# A minibinder against the enamine deaminase RidA

The target is RidA from Actinomycetes, a member of an enzyme family that hydrolyzes reactive enamine and imine metabolites. The site is mostly helical, comprising Arg46, Asp47, Cys50, Arg51, Gly53, Ile54, Glu57, Glu58, Leu63, Thr64, Glu88 and Phe89, with Ala37 in a loop. All structures and outcomes here are computed predictions, and none has been measured.

Target sequence: MTQRRTVASGTEYESFVGYSRAVRTGPYIAVAGTTGAGPDAAAQARDALCRIGIALEEAGASLTDVVRTRMYVTDIALWREVGAVHAEFFGDIRPVTTMVEVSALIAPELMVEIEADAYLDR

Starting binder, 63 residues: RDFSSFPPPARFLLRQLREAKEAGDEAAIKLALDRLRELVAFYRRQGDPRADAVERMMREILS

Folding the sequences together gives this model.
Amino acid sequence: MTQRRTVASGTEYESFVGYSRAVRTGPYIAVAGTTGAGPDAAAQARDALCRIGIALEEAGASLTDVVRTRMYVTDIALWREVGAVHAEFFGDIRPVTTMVEVSALIAPELMVEIEADAYLDR
Amino acid sequence: RDFSSFPPPARFLLRQLREAKEAGDEAAIKLALDRLRELVAFYRRQGDPRADAVERMMREILS
């Protein structure tokens, strides 16, 4: 009997758009697309992954439970820079991943957005 | 000198705080502290002893 649990974003956008920071249903956790602060793509990716890690903790999981990441970048030429950050966090965990270029993120200074799925085998 | 004894989000955030402190990067310090405080607040609400461990390390880095 699986219960659905949400992690709130703490922003007014949650009600306006109708989204949660994370949703857990049984062993499966989805973490919403997450951006980070910073002057470059590496800094933004690091902060995004830290924020994903916090959301996973709040859902009763951790980065070690991540099975899939998706990375949306505004310039695919940055793939080595963003990929190096991904390896910093996930080098031992090695989730499946996708990285693609998108025409825009929600604000013009944003260069990367990351989402993650986790599966916690209790 | 490393934070390998901490779980992933705390470990990475503590490293970022120390690196920002060593660089004198006030914006990066503020960001790392904001993220660490969010994590500590969650641990404290759960009665998780990791709240105290993370806070102690934050103080050591800033001292």
């Amino acid at each position: 009997m699986t219960q659905r649990r949400t992690v709130a974003s703490g922003t007014e956008y949650e009600s306006f758009v109708g989204y949660s920071r994370a949703v857990r249903t049984g062993p499966y956790i989805a973490v919403a697309g997450t951006t980070g602060a910073g002057p470059d793509a590496a800094a933004q990716a690091r902060d995004a992954l830290c924020r994903i890690g916090i959301a996973l903790e709040e859902a009763g999981a951790s980065l070690t439970d991540v099975v899939r990441t998706r990375m949306y970048v505004t310039d695919i030429a940055l793939w080595r820079e963003v990929g190096a950050v991904h390896a910093e966090f996930f080098g031992d965990i090695r989730p499946v991943t996708t990285m693609v270029e998108v025409s825009a993120l929600i604000a013009p200074e944003l260069m990367v957005e990351i989402e993650a799925d986790a599966y916690l085998d209790r | 000198r490393d934070f390998s004894s901490f779980p992933p989000p705390a470990r990475f955030l503590l490293r970022q705080l120390r690196e920002a402190k060593e660089a004198g990067d006030e914006a990066a310090i503020k960001l790392a502290l904001d993220r660490l405080r969010e994590l500590v607040a969650f641990y404290r609400r759960q009665g998780d002893p990791r709240a105290d461990a993370v806070e102690r390390m934050m103080r050591e880095i800033l001292s």

Substitutions always refer to the binder. Each is made on the working design, the best so far, and compared with it.

## The Ile54 and Phe89 surfaces

The first design carries E38N. Binder Glu38, in helix 2, rests against target Ile54, close to the like charge of Glu58. The result is a large predicted loss, and the starting binder is retained. The variant cannot be placed reliably on the target. Any relief from repulsion may be outweighed by the shorter reach of asparagine toward Ile54.

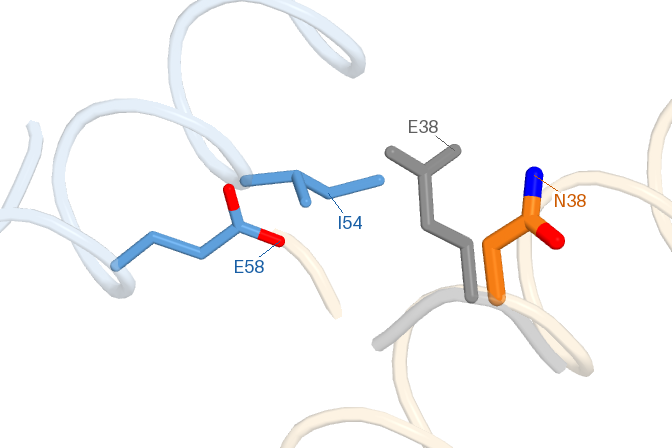
E38N near target Ile54 and Glu58, with the old side chain gray, the new one orange and target residues blue. Dashes in these pictures mark polar contacts in a single prediction; the text goes by what most predictions agree on, which may be fewer bonds.

F12H changes a helix 1 ring that contacts target Leu63, Glu88 and Phe89. This design is predicted to bind better and becomes the working design. His12 retains only the Phe89 contact, and binder Arg50 loses its salt bridge to target Glu57. The contacts do not explain the gain, although a smaller, more polar ring may suit the neighborhood of Glu88.

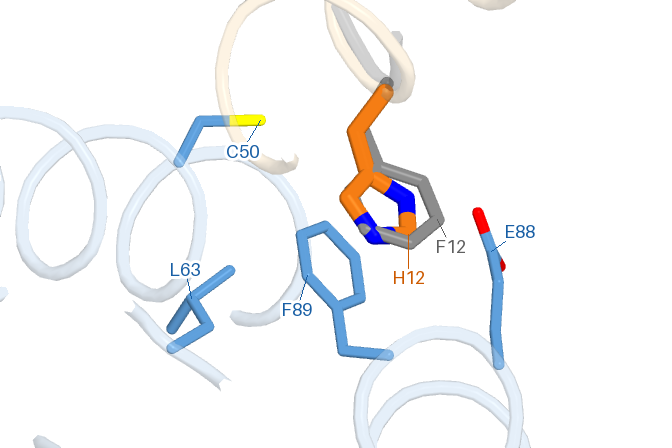
F12H with target Cys50, Leu63, Glu88 and Phe89.

E38D shortens binder Glu38, which in the working design also forms a salt bridge with target Arg21. Computed binding goes down, and glutamate stays. Asp38 makes no persistent contact with the target. Since the charge is preserved, the likely problem is a side chain too short to reach Ile54 or Arg21.

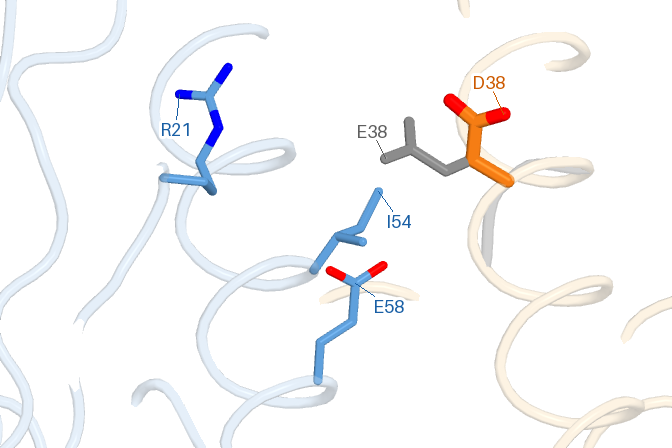
E38D with target Arg21, Ile54 and Glu58.

## Around Cys50, Asp47 and Glu57

L13R introduces a charge in helix 1 where binder Leu13 lies against target Cys50. The design is predicted to bind far worse and is set aside. No dependable binding arrangement emerges. A long, charged side chain probably fits poorly into a small nonpolar contact near target Arg51.

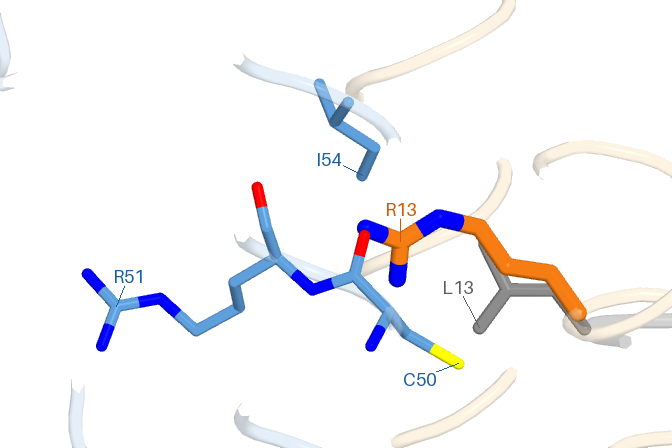
L13R, superimposed on the earlier design's pose, with target Cys50, Arg51 and Ile54.

In helix 2, R35Q replaces an arginine that forms a salt bridge with target Asp47 and lies along the similarly charged Arg51. Computed binding falls sharply, so Arg35 is kept. The position of the variant on the target is uncertain. Neutral glutamine cannot form the salt bridge, which is plausibly worth more than the repulsion it removes.

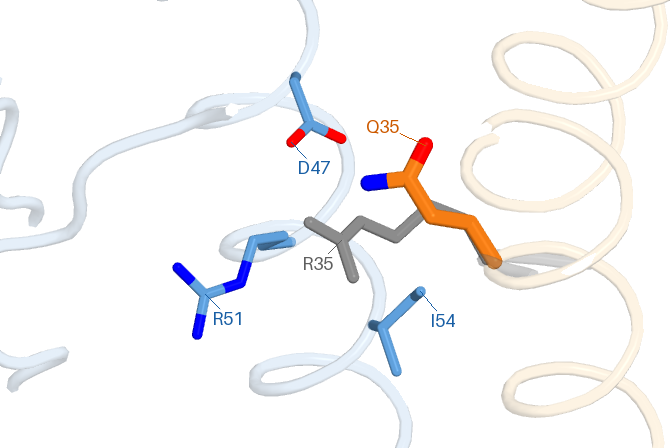
R35Q, superimposed on the earlier design's pose, with target Asp47, Arg51 and Ile54.

R50D reverses the charge of binder Arg50, a helix 3 residue that now only grazes target Glu57. A predicted loss leaves the working design unchanged. Asp50 has no lasting target contact, and binder Leu39 loses touch with Glu57. Even at the margin of the interface, a negative charge facing this glutamate may be unfavorable.

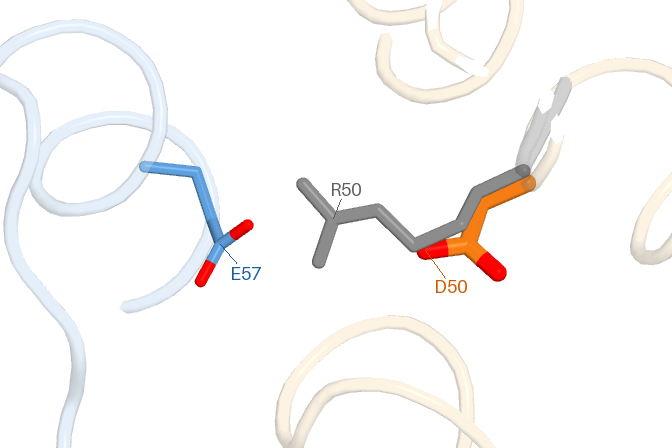
R50D with target Glu57.

L13F places an aromatic ring where binder Leu13 meets target Cys50. The predicted loss is large, and leucine remains. The model again finds no convincing bound arrangement. Because phenylalanine is also hydrophobic, this result and L13R together suggest a limit on size or shape.

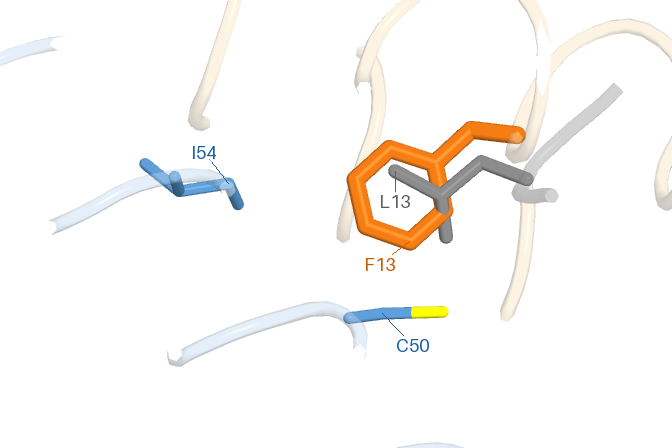
L13F with target Cys50 and Ile54.

L31H alters a helix 2 leucine that sits against target Ala37 and Asp47. This design is predicted to bind much worse and is not carried forward. His31 hydrogen-bonds to Asp47, and binder Arg50 regains its salt bridge with target Glu57, but the Ala37 contact disappears. The added polar interactions apparently cannot replace the nonpolar fit of leucine.

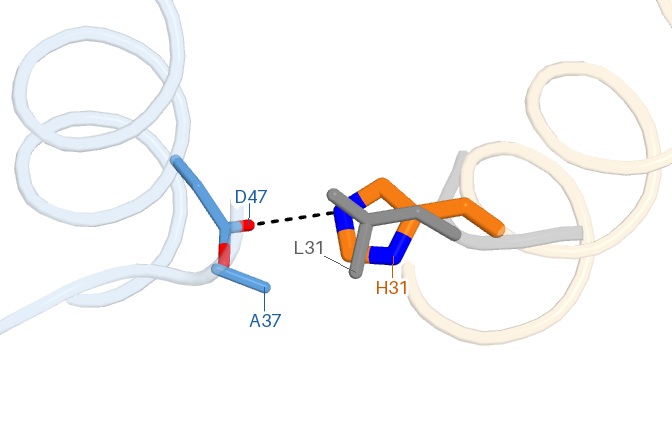
L31H with target Ala37 and Asp47.

## Arg46 and Ile54

Q16N shortens binder Gln16, a helix 1 residue in contact with target Arg46. Computed binding is essentially unchanged, and the working design keeps glutamine. Asn16 still reaches Arg46, which suggests that either amide can serve here.

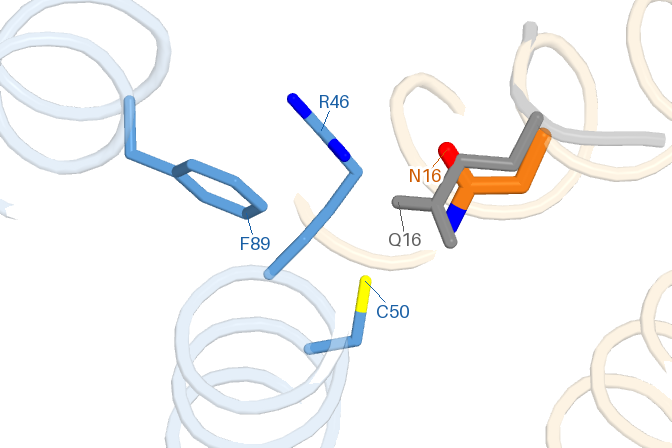
Q16N with target Arg46, Cys50 and Phe89.

E38Y puts a bulky ring in place of binder Glu38, which touches target Ile54 and pairs with Arg21. Computed binding drops steeply, and the substitution is discarded. The variant has no well-defined placement. With both shorter residues and a larger one disfavored, glutamate seems to offer a suitable combination of reach, flexibility and charge.

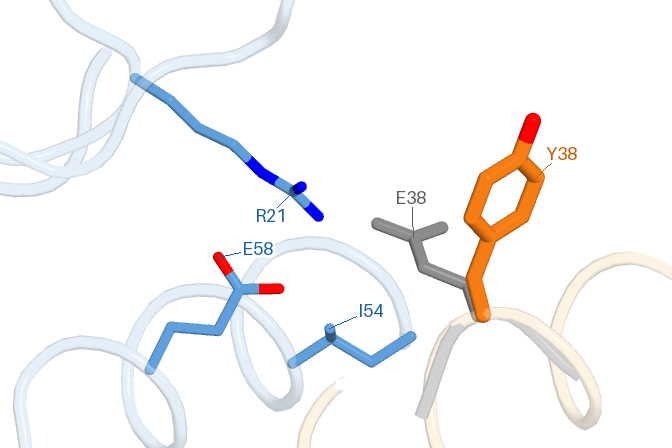
E38Y, superimposed on the earlier design's pose, with target Arg21, Ile54 and Glu58.

## Helix 1 against Gly53 and Phe89

P9V replaces binder Pro9, which lies over target Gly53 and Glu57. The outcome is a predicted gain, and the working design now carries F12H+P9V. Val9 preserves those contacts and extends to Cys50, while binder Arg35 newly touches target Ile54. Glycine leaves room on a helix surface, and the branched valine probably fills it more completely.

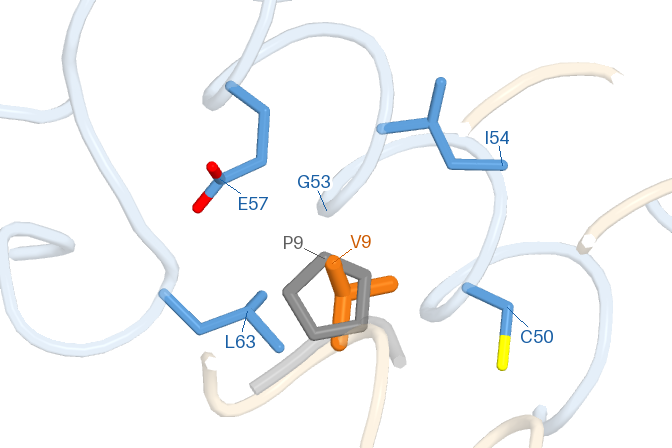
P9V with target Cys50, Gly53, Ile54, Glu57 and Leu63.

H12F restores the original ring at binder position 12, where histidine now contacts target Glu88 and Phe89. The design is predicted to bind worse, so histidine stays. Phe12 keeps those partners and recovers Leu63. The preference for histidine thus holds with either proline or valine at position 9, and a broader contact does not by itself imply better predicted binding.

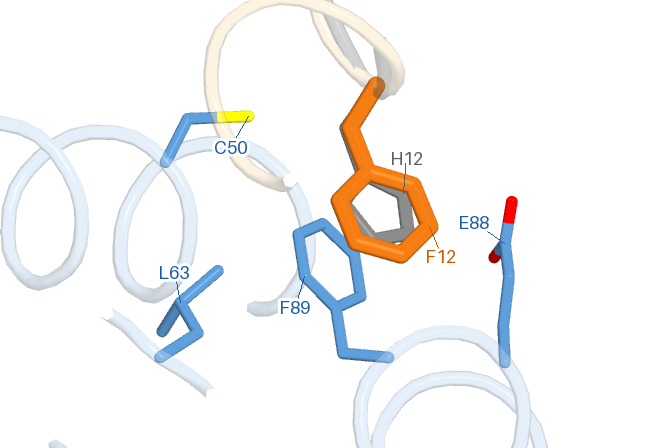
H12F with target Cys50, Leu63, Glu88 and Phe89.

## Helix 2 along Ile54 and Glu58

Q46R adds a charge at binder Gln46, which has no regular contact with the target. Predicted binding stays about level, and the substitution is not adopted. The new arginine comes near the like charge of target Arg5 without gaining a favorable partner. This position probably contributes little.

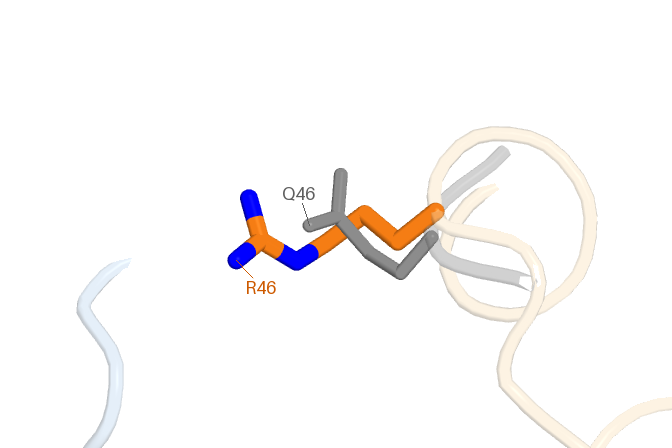
Q46R, with no target residue close enough to be drawn.

F42K exchanges the binder ring that lies across target Glu57 and Glu58 for a lysine. Computed binding goes down, and Phe42 is retained. Lys42 leaves Glu57, touches Ile54 and forms a salt bridge with Glu58. Binder Tyr43 now leans on Glu57, binder Gln46 hydrogen-bonds to the Glu58 backbone, and binder Glu38 is no longer close to that acid. These seemingly favorable changes do not account for the loss. A flat ring covering the glutamates' aliphatic portions may be worth more than an exposed ion pair.

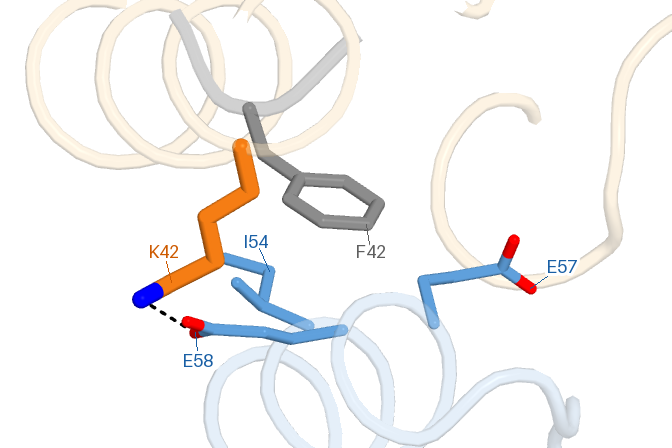
F42K with target Ile54, Glu57 and Glu58.

R35K conserves the charge of binder Arg35, which pairs with target Asp47 and rests on Arg51 and Ile54. The design is predicted to bind worse, leaving arginine in place. Lys35 keeps the salt bridge and the same neighbors, so the contacts offer no clear explanation. Considered with R35Q, the result suggests that charge matters and that the broad guanidinium group adds a better fit or hydrogen-bonding geometry.

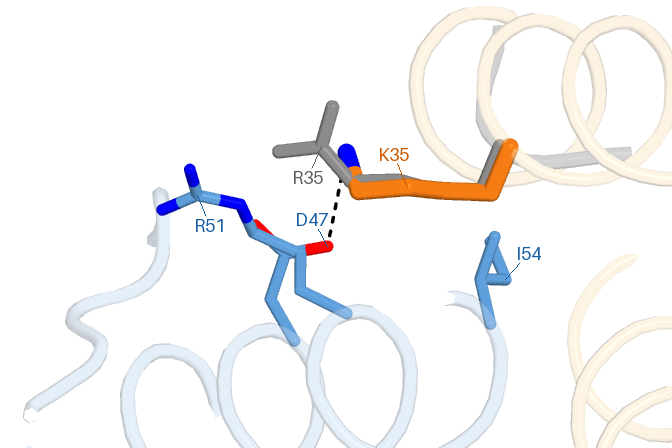
R35K with target Asp47, Arg51 and Ile54.

L39V trims binder Leu39, which spans target Ile54 and Glu57. The outcome is a predicted loss, and leucine is kept. Val39 reaches only Ile54. Binder Pro8 picks up target Ser62, and binder Glu38 moves away from Glu58, hinting at a small shift. Valine's shorter reach and lower helix propensity may both contribute.

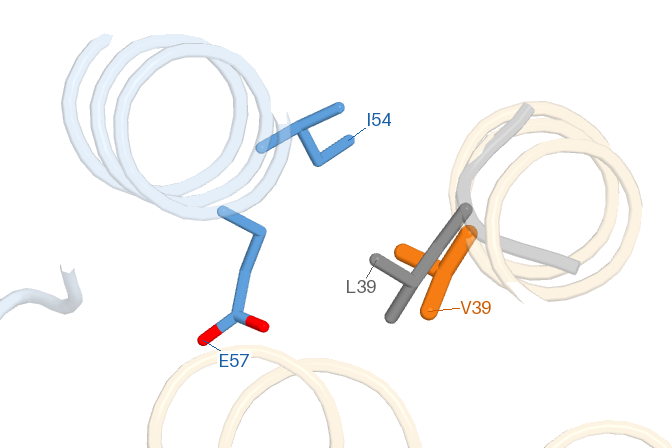
L39V with target Ile54 and Glu57.

## What the site favors

The best design overall is F12H+P9V. It is predicted to bind far better than the starting binder, and its interface is modelled with confidence.

Final sequence: RDFSSFPPVARHLLRQLREAKEAGDEAAIKLALDRLRELVAFYRRQGDPRADAVERMMREILS

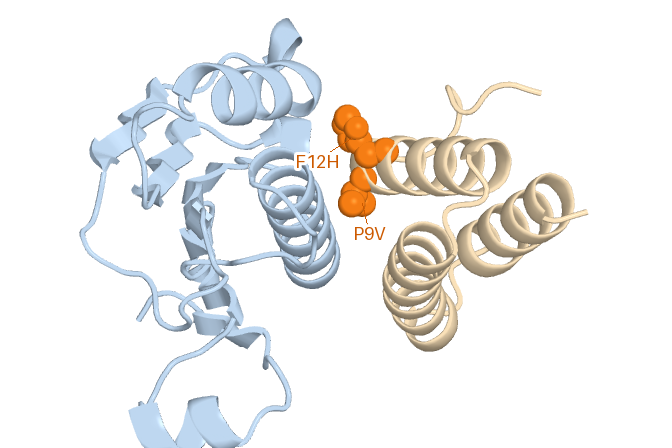
The final complex, with the target pale blue, the binder pale orange and the side chains that differ from the start as orange spheres.

In binder helix 1, the predictions favor compact nonpolar residues against the target helix: valine at position 9 over Gly53 and Cys50, and leucine at 13 against Cys50. Histidine is preferred to phenylalanine at 12, beside target Glu88 and Phe89, while position 16 accepts either amide.

In helix 2, they favor leucine at 31 against target Ala37, arginine at 35 for Asp47, glutamate at 38 beside Ile54, leucine at 39 across Ile54 and Glu57, and phenylalanine at 42 over Glu57 and Glu58. Binder Pro8 against target Leu63 and the hydrogen bond from binder Tyr43 to target Glu57 complete the interface, although neither residue is varied.

The predictions disfavor large side chains at binder position 13, shorter ones at 35, 38 or 39, a bulky ring at 38, and an acid at 50. They also argue against giving up the nonpolar contacts at 31 or 42 for a new hydrogen bond or salt bridge.